How a minibinder's side chains suit a DUF3764 domain-containing protein

The target is a DUF3764 domain-containing protein from an unclassified Synechococcus, and its sequence is: MLTHIVTFDLAVPYSQWLEGFDAHAAKRTEFGITTVFRGKAADADDKVCVILQAEPGVLERFMEASAEAMKDAGHKPETTQVKVYTA
The binder is an 84-residue minibinder, and its starting sequence is: MEFKSAKSLSRFLERVVEVMEEKGDLRDANNRFLYGWLKGFLKRGNDEDLSEDEREEALESALDIAKVVLSEEELEKLKYLAEN

The two are predicted to dock like this:
Amino acid sequence: MLTHIVTFDLAVPYSQWLEGFDAHAAKRTEFGITTVFRGKAADADDKVCVILQAEPGVLERFMEASAEAMKDAGHKPETTQVKVYTA
Amino acid sequence: MEFKSAKSLSRFLERVVEVMEEKGDLRDANNRFLYGWLKGFLKRGNDEDLSEDEREEALESALDIAKVVLSEEELEKLKYLAEN
């Protein structure tokens, strides 16, 4: 089980991203992804942090299966930062 | 960046995927995340059930990710190989 801290900037309003993120909760659960946190920077509406728990390889498979949805959610690929931790 | 055809762009993107797999770039978590996303767009770009416009849009999205994960020098080298 790996904990992923994912940060990125948005091309859309945060409320639009949030609606899209929450709409995919069932698909994340199907892949075995647990959401620990989702939110924005306290001082910016276009900077997101999500904290996700999943087994190795799972998040990558979810991204492959959800490529268009992630684009439509407004995630800017060039701003992506991923840090990974294990207990 | 301009390609001679959607077919040459698709070959280029397949080479980007192979380069990421060969160099151990996938030990880096950023690269693993973007690798998954790039493959998703490449799969859509080759999906015969989609319209030509939808396939081309997907290939352009994959190219946007390739530009994040590879240097300009690497991109130009792979473009040359894909078109020659």
């Amino acid at each position: 089980m790996l904990t992923h801290i994912v940060t990125f900037d948005l091309a859309v309003p945060y409320s639009q991203w949030l609606e899209g993120f929450d709409a995919h909760a069932a698909k994340r659960t199907e892949f075995g992804i647990t959401t620990v946190f989702r939110g924005k920077a306290a001082d910016a509406d276009d900077k997101v942090c999500v904290i996700l728990q999943a087994e190795p390889g799972v998040l990558e498979r979810f991204m492959e299966a959800s490529a268009e949805a992630m684009k439509d959610a407004g995630h800017k690929p060039e701003t992506t930062q991923v840090k990974v931790y294990t207990a | 960046m301009e390609f001679k055809s959607a077919k040459s762009l698709s070959r280029f993107l397949e080479r980007v995927v192979e380069v990421m797999e060969e160099k151990g770039d996938l030990r880096d978590a950023n690269n693993r995340f973007l690798y998954g996303w790039l493959k998703g767009f490449l799969k859509r770009g080759n999906d015969e059930d989609l319209s030509e416009d939808e396939r081309e849009e997907a290939l352009e999205s994959a190219l946007d990710i390739a530009k994040v994960v590879l240097s300009e020098e690497e991109l130009e080298k792979l473009k040359y190989l894909a078109e020659n």

No binding has been measured here: the structures are modelled, and every effect described is a prediction.

The site combines a helix, a loop and a strand of the target. The helix displays a row of acids, Glu60, Glu64 and Glu68, with the nonpolar Met63 and Ala67 among them and Lys71 further along. Beyond it come Pro77, Glu78, Thr80 and the strand residue Val82. The binder answers mostly with its helix 2. Phe33 and Trp37 cover nonpolar surface, while Arg32, Lys39 and Arg44 lie along the acids. Helix 3 adds Glu57 and Ser61 near Lys71, and Ile65 and Val68 near Pro77 and Glu78. This starting design is the first current lead.

What happens with tyrosine in place of Gly36 and arginine in place of Lys39, both on helix 2? Predicted affinity is lower, so the current lead stays. Gly36 pairs backbone to backbone with the target's Glu64; Tyr36 gives that up and lies against Glu60 and Glu64 instead. Arg39 keeps the salt bridge with Glu64 that Lys39 had. The likelier burden is therefore the tyrosine, whose bulky ring gains only acidic neighbors.

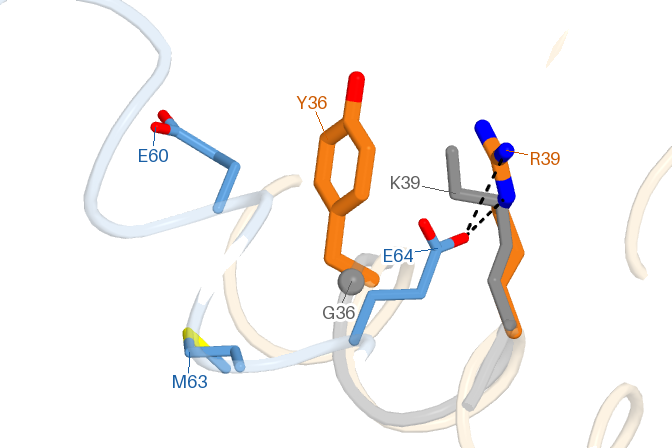
Tyrosine in place of Gly36 and arginine in place of Lys39, near target residues Glu60, Met63 and Glu64; the old side chains are gray, the new ones orange and the target's residues blue. The close-ups each come from a single predicted structure, whose polar contacts are dashed; the text counts only contacts that most of the models share.

Suppose the arginine in place of Lys39 returns, now with serine in place of Asn30 on helix 2. How does this pair fare? Predicted affinity is higher, and both mutations enter the current lead. The side chain of Asn30 hydrogen-bonds to the backbone of the target's Thr80 and Val82 and touches Gln81. Ser30 retains only the bond to Val82's backbone, and Arg39 again matches Lys39. The contacts, fewer than before, do not explain the gain.

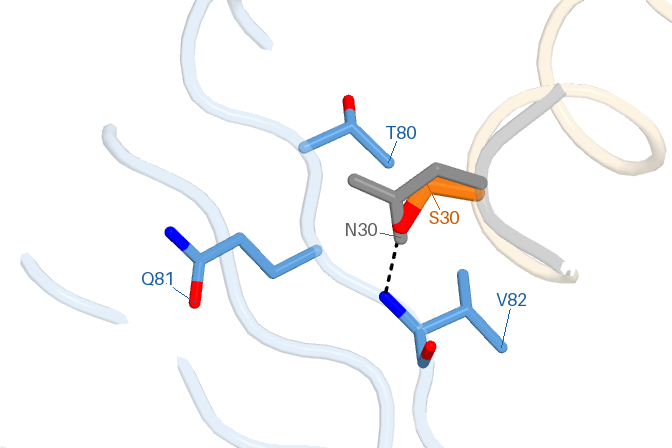
Serine in place of Asn30, near target residues Thr80, Gln81 and Val82.

Can the binder take leucine in place of Arg44 on helix 2, together with alanine in place of Val68 on helix 3? Predicted affinity is much lower, and the current lead is unchanged. Arg44 forms a salt bridge with the target's Glu68; Leu44 lies against Ala67 and Glu68 but has no charge to offer. Ala68 still touches Glu78. The lost charge pair is a plausible cause, though the whole binder also shifts in the model.

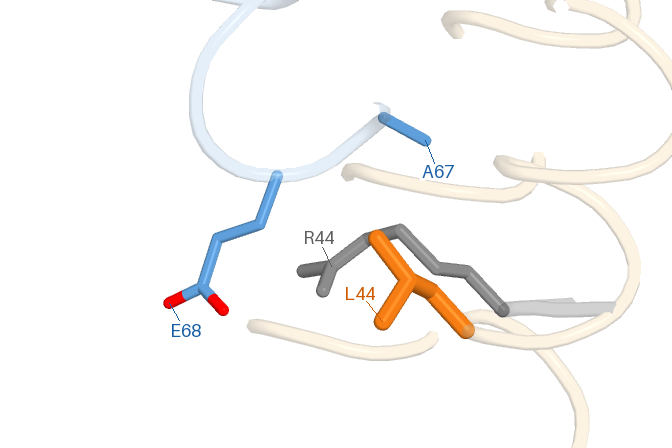
Leucine in place of Arg44, near target residues Ala67 and Glu68.

Four mutations on helix 2 come next: isoleucine in place of Phe33, isoleucine in place of Gly36, methionine in place of Trp37 and alanine in place of Gly40. What is their joint effect? Predicted affinity is higher, and all four join the current lead. Ile33 covers less than Phe33 did, keeping Met63 and Val82 and adding Glu60. Ile36 trades the backbone bond to Glu64 for side-chain contact with Glu60 and Glu64. Met37 holds Ala67 and Pro77 and reaches Thr80, while Ala40 makes only slight contact, as Gly40 did. Arg39 loses its salt bridge with Glu64. Compact nonpolar side chains may suit this face, but the four cannot be credited separately.

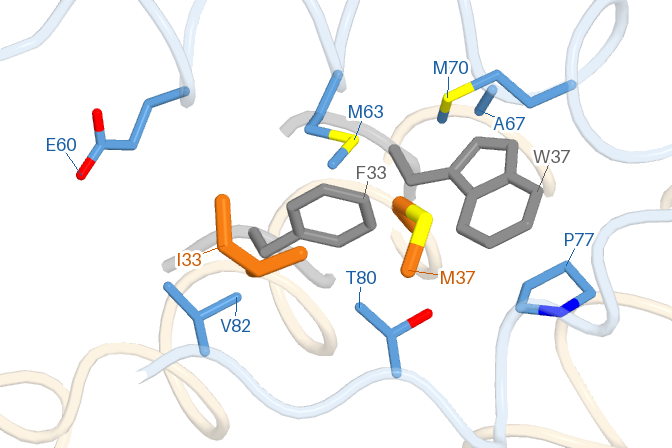
Isoleucine in place of Phe33 and methionine in place of Trp37, near target residues Glu60, Met63, Ala67, Met70, Pro77, Thr80 and Val82.

What do lysine in place of Leu34 on helix 2 and leucine in place of Glu74 on helix 4 change? Very little: predicted affinity is about the same, and the current lead stays. Leu34 rests on the target's Glu78, whereas Lys34 hydrogen-bonds to the backbone of Thr80. Position 74 has no steady contact either way. One modest contact seems to stand in for another.

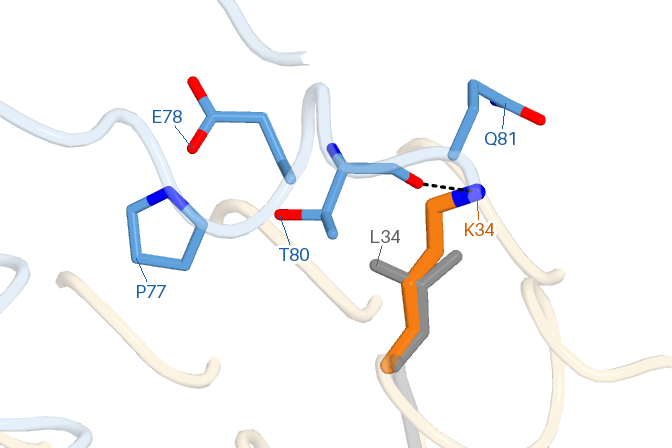
Lysine in place of Leu34, near target residues Pro77, Glu78, Thr80 and Gln81.

Now take glycine in place of Ala29, tyrosine in place of Ile36 and tyrosine in place of Arg44 on helix 2, with asparagine in place of Ile65 on helix 3. Does the interface hold? Predicted affinity is much lower, and none of the four is kept. Gly29 loses Val82, Tyr36 meets the same two acids as Ile36, and Tyr44 touches Glu68 without a salt bridge. Asn65 nearly lets go of Pro77 and loses Glu78. Missing charge at 44 and missing nonpolar surface at 65 may both matter; the binder's position shifts too.

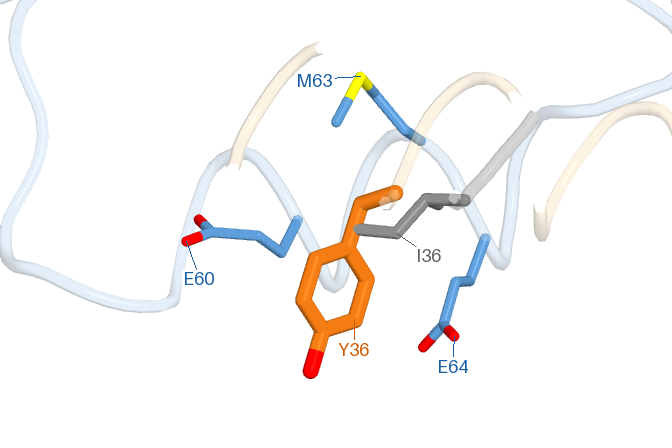
Tyrosine in place of Ile36, near target residues Glu60, Met63 and Glu64.

Would leucine in place of Arg32, alongside tyrosine in place of Ile36, serve helix 2 better? Predicted affinity is lower, and the current lead stands. Arg32 packs on the target's Glu60 and forms a salt bridge with it; Leu32 keeps the touch but not the charge pairing. Tyr36 again sits on Glu60 and Glu64. Arg39 regains its salt bridge with Glu64, evidently not enough to compensate. An uncharged leucine against an acid is a likely weakness.

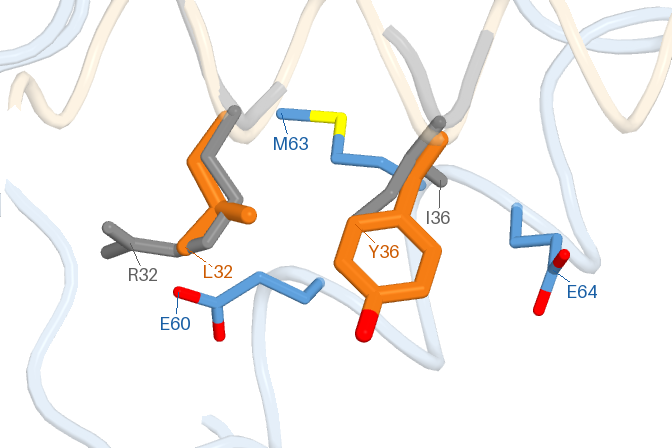
Tyrosine in place of Ile36 and leucine in place of Arg32, near target residues Glu60, Met63 and Glu64.

What follows from tyrosine in place of Ala29, leucine in place of Ile33, asparagine in place of Arg44 and tyrosine in place of Asp64, the last on helix 3 and the rest on helix 2? Predicted affinity is much lower, and the current lead remains. Before the change, Ala29 touches Val82, Ile33 covers Glu60, Met63 and Val82, Arg44 pairs with Glu68, and Asp64 lies by Glu78. Afterwards the model cannot place the binder reliably, so the new contacts cannot be read or the cause assigned.

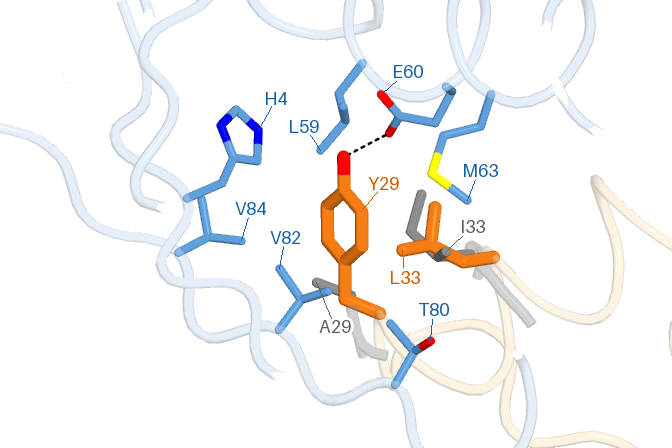
Tyrosine in place of Ala29 and leucine in place of Ile33, near target residues His4, Leu59, Glu60, Met63, Thr80, Val82 and Val84.

How does the binder respond to asparagine in place of Arg32, valine in place of Ile36 and methionine in place of Phe41 on helix 2, plus proline in place of Glu57 on helix 3? Predicted affinity is much lower, and all four are dropped. Asn32 hydrogen-bonds to Glu60 but cannot form a salt bridge. Val36 loses Glu60, Met41 loses Glu68 and Pro77, and Pro57 abandons Lys71. The loss of charge pairing at two positions is a reasonable suspect, though not an isolated one.

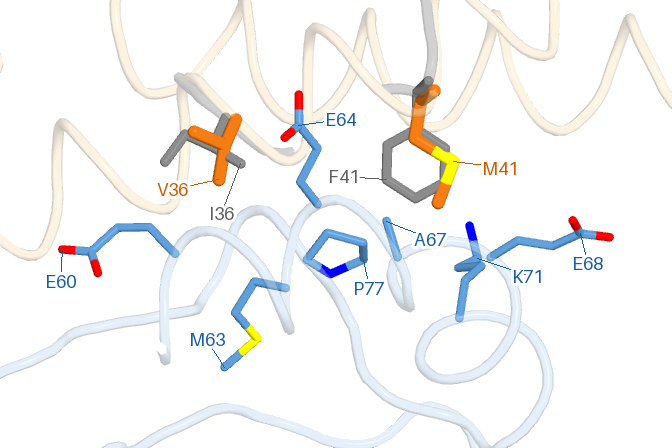
Methionine in place of Phe41 and valine in place of Ile36, near target residues Glu60, Met63, Glu64, Ala67, Glu68, Lys71 and Pro77.

Consider threonine in place of Ala40 and histidine in place of Phe41 on helix 2, with aspartate in place of both Glu57 and Val68 on helix 3. Is this set an improvement? Predicted affinity is much lower, and the current lead holds. Thr40 settles on Ala67, but His41 keeps only Ala67 of the four residues Phe41 touched, and Asp57 has no steady contact with Lys71. Asp68 still meets Glu78, now acid against acid, which probably adds repulsion.

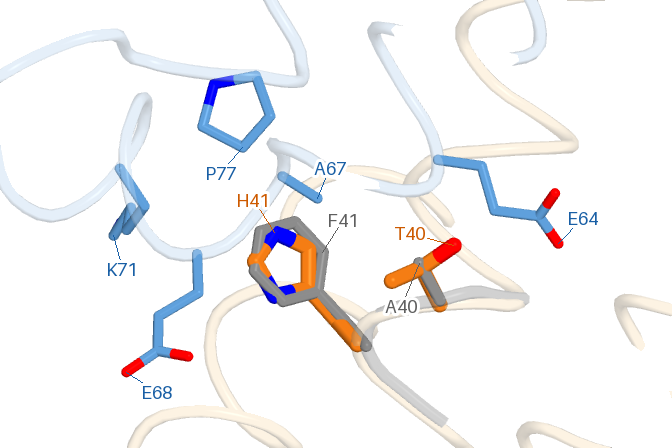
Histidine in place of Phe41 and threonine in place of Ala40, near target residues Glu64, Ala67, Glu68, Lys71 and Pro77.

Do proline in place of Ala29, lysine in place of Arg32 and isoleucine in place of Ala40 on helix 2 work with glycine in place of Val68 on helix 3? Predicted affinity is much lower, and nothing carries forward. Pro29 touches Val82 and Val84, and Ile40 gains Glu64, Ala67 and Met70. Yet Lys32 loses Glu60 despite its positive charge, and Gly68, having no side chain, loses Glu78. Those losses may outweigh the added nonpolar contact.

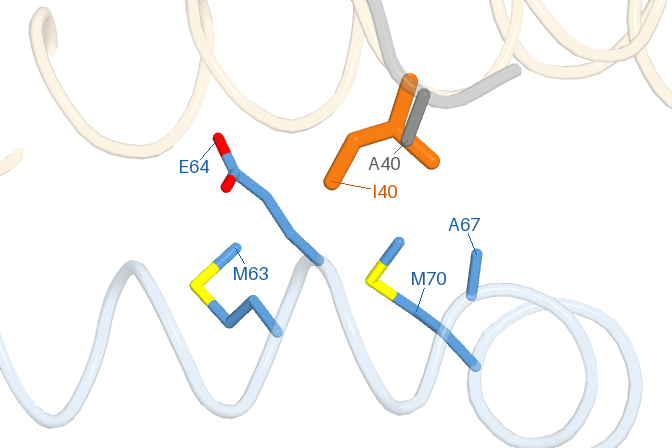
Isoleucine in place of Ala40, near target residues Met63, Glu64, Ala67 and Met70.

What if the mutations are serine in place of Arg27, in a loop, and glycine in place of Ala40, on helix 2? Predicted affinity is lower, and the current lead stays. Position 27 has no steady contact before or after, and Ala40 only grazes Glu64 and Ala67, a touch that Gly40 lacks. So small a loss explains little; removing a positive charge from a binder that faces many acids may contribute.

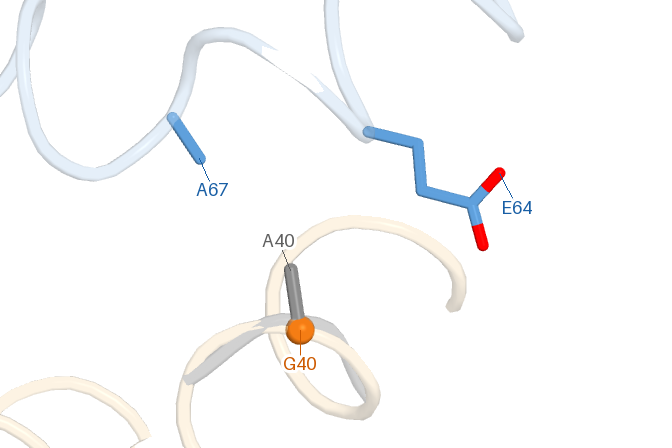
Glycine in place of Ala40, near target residues Glu64 and Ala67.

Helix 2 now receives serine in place of Ala29, phenylalanine in place of Ile33, lysine in place of Leu34 and leucine in place of Met37. Where does that leave the binder? Predicted affinity is roughly level, and the current lead is retained. Ser29 adds a hydrogen bond to Val82's backbone, Phe33 adds Leu59, Lys34 exchanges Glu78 for Thr80's backbone, and Leu37 adds Met63. Against this, Arg32 loses Glu60 and Glu57 loses its salt bridge with Lys71. Gains and losses appear to balance.

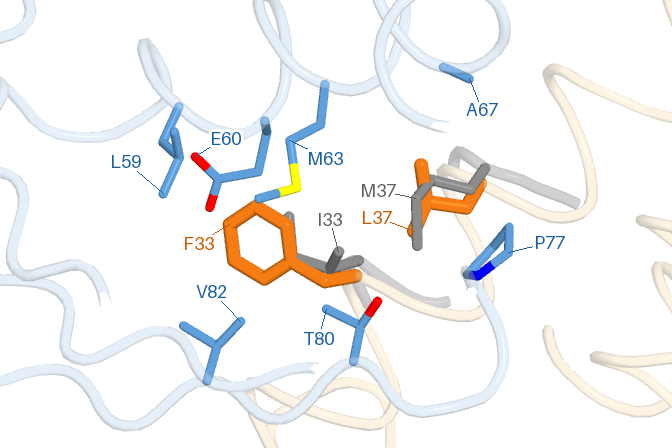
Leucine in place of Met37 and phenylalanine in place of Ile33, near target residues Leu59, Glu60, Met63, Ala67, Pro77, Thr80 and Val82.

Does it matter if lysine in place of Leu34 is paired with aspartate in place of Glu57? Hardly: predicted affinity is about the same, and the current lead stays. Lys34 again bonds to Thr80's backbone instead of resting on Glu78. Asp57 keeps the salt bridge with Lys71, as its matching negative charge allows, though it now lies near Glu68 rather than Asp72.

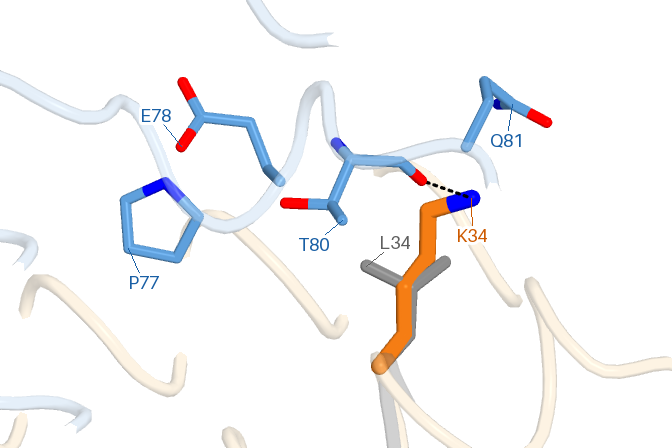
Lysine in place of Leu34, near target residues Pro77, Glu78, Thr80 and Gln81.

How do phenylalanine in place of Ile33, lysine in place of Leu34, lysine in place of Val68 and aspartate in place of Ser71 perform together? No real difference appears in predicted affinity, so the current lead is kept. Phe33 gains Leu59, and Lys34 makes its usual exchange. Lys68 stays against Glu78, where its opposite charge is at least compatible, and loop position 71 touches nothing steadily. Arg32 loses Glu60 and Met37 loses Ala67, which may offset the gains.

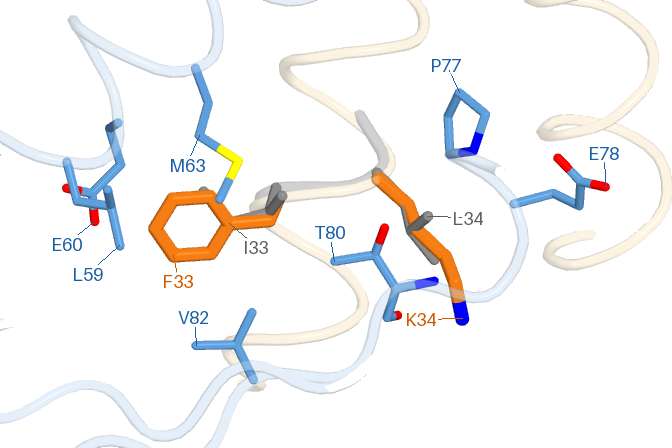
Phenylalanine in place of Ile33 and lysine in place of Leu34, near target residues Leu59, Glu60, Met63, Pro77, Glu78, Thr80 and Val82.

What becomes of the interface with alanine in place of Leu34, glutamate in place of Arg44, histidine in place of Glu57 and threonine in place of Ile65? Predicted affinity is much lower, and the current lead survives. Ala34 loses Glu78, His57 touches Lys71 without the salt bridge, and Thr65 barely meets Pro77 and Glu78. Most tellingly, Glu44 sets a negative charge against Glu68, so attraction likely becomes repulsion, although the other three may share the blame.

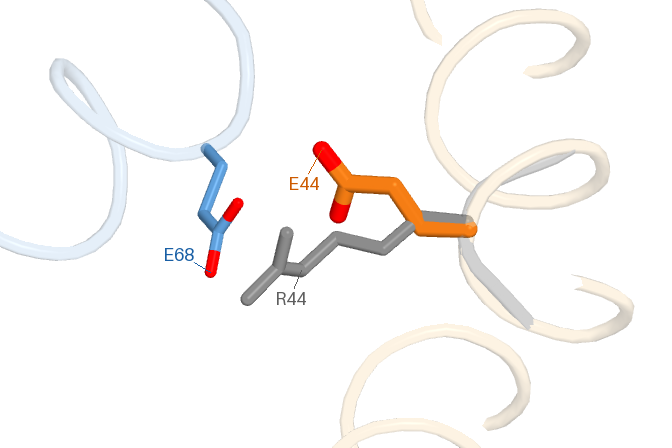
Glutamate in place of Arg44, near target residue Glu68.

Might helix 3 gain from tyrosine in place of Ser61 and alanine in place of Asp64, tried with glycine in place of Ala40 and methionine in place of Leu70? Predicted affinity is much lower, and none is adopted. Tyr61 packs on Lys71 and Pro77 but gives up Ser61's hydrogen bond to Lys71. Ala64 stays on Glu78 while removing a like charge. Gly40 loses its faint touch, and position 70 has no steady contact. These modest changes do not account for so large a drop.

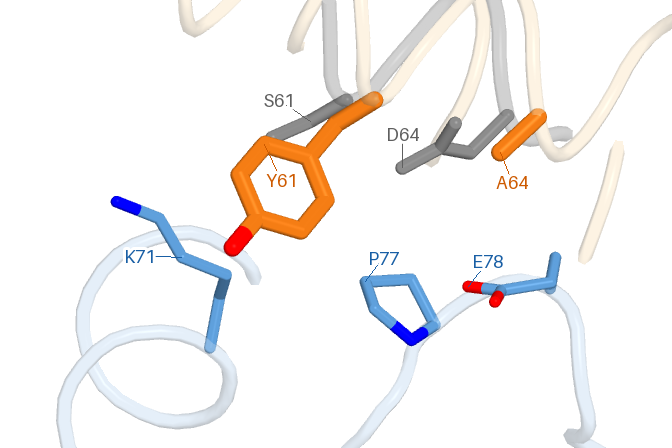
Tyrosine in place of Ser61 and alanine in place of Asp64, near target residues Lys71, Pro77 and Glu78.

Finally, what do phenylalanine in place of Ala29, arginine in place of Ile33, aspartate in place of Leu34 and methionine in place of Ile65 do? Predicted affinity is much lower, and the current lead stays. Phe29 spreads over His4, Leu59, Glu60, Met63, Val82 and Val84, and Met65 keeps Ile65's contacts. But Arg33 holds only Met63 of its predecessor's partners, adding Thr80, and Asp34 loses Glu78. A charged side chain where a nonpolar one sat is a likely cost, and Phe29's broad contact does not make up for the set's losses.

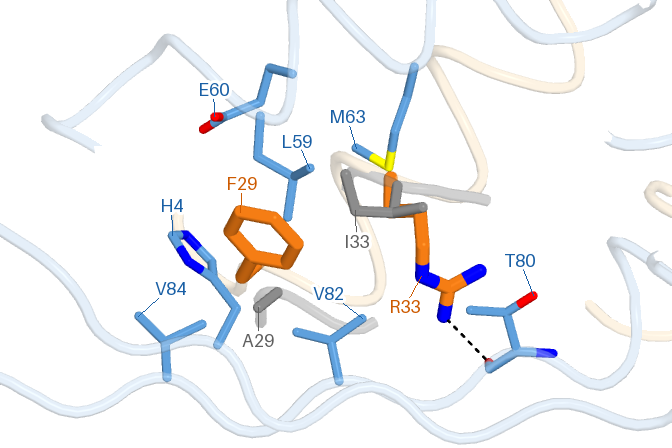
Arginine in place of Ile33 and phenylalanine in place of Ala29, near target residues His4, Leu59, Glu60, Met63, Thr80, Val82 and Val84.

The best design overall is thus the starting one with Ser30, Ile33, Ile36, Met37, Arg39 and Ala40, and its sequence is: MEFKSAKSLSRFLERVVEVMEEKGDLRDASNRILYIMLRAFLKRGNDEDLSEDEREEALESALDIAKVVLSEEELEKLKYLAEN

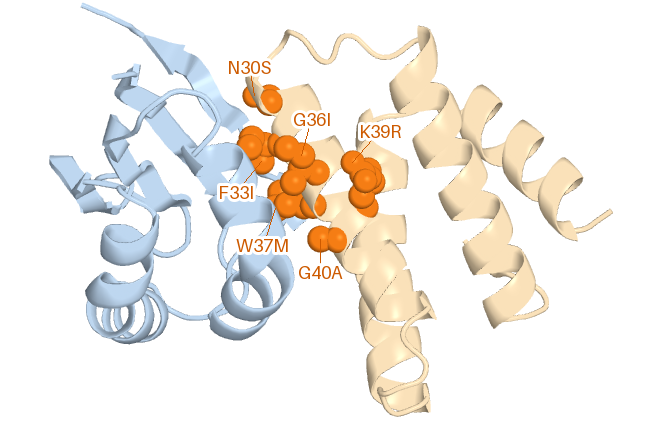
The whole final complex, with the target pale blue, the binder pale orange and the side chains that differ from the start shown as orange spheres.

What does this target want from a binder? The predictions favor positive charge facing its acidic helix. Arg44, opposite Glu68, has the most consistent support: leucine, tyrosine, asparagine and glutamate there all belong to sets with much lower predicted affinity. Arg32, opposite Glu60, looks useful too, since leucine, asparagine and lysine all accompany losses, though its contact can lapse without a clear penalty.

Between the charges, nonpolar side chains are favored. Position 33 accepts isoleucine or phenylalanine, but arginine appears in a failing set. Position 37 accepts methionine or leucine. Isoleucine is favored at 36, where tyrosine comes with lower predicted affinity each time. Phe41 and Ile65 look worth keeping, as every replacement tried falls in a much weaker set. Small residues suit positions 29 and 40, and serine at 30 is part of a gain.

Around the edge, position 34 tolerates leucine or lysine, and an acid at 57 can pair with Lys71. Position 68 tolerates valine or lysine near Glu78. The things to avoid are new negative charge beside Glu68 or Glu78, and the loss of several anchors at once. Most of these mutations were tried in company, so the lessons on single positions remain inferences.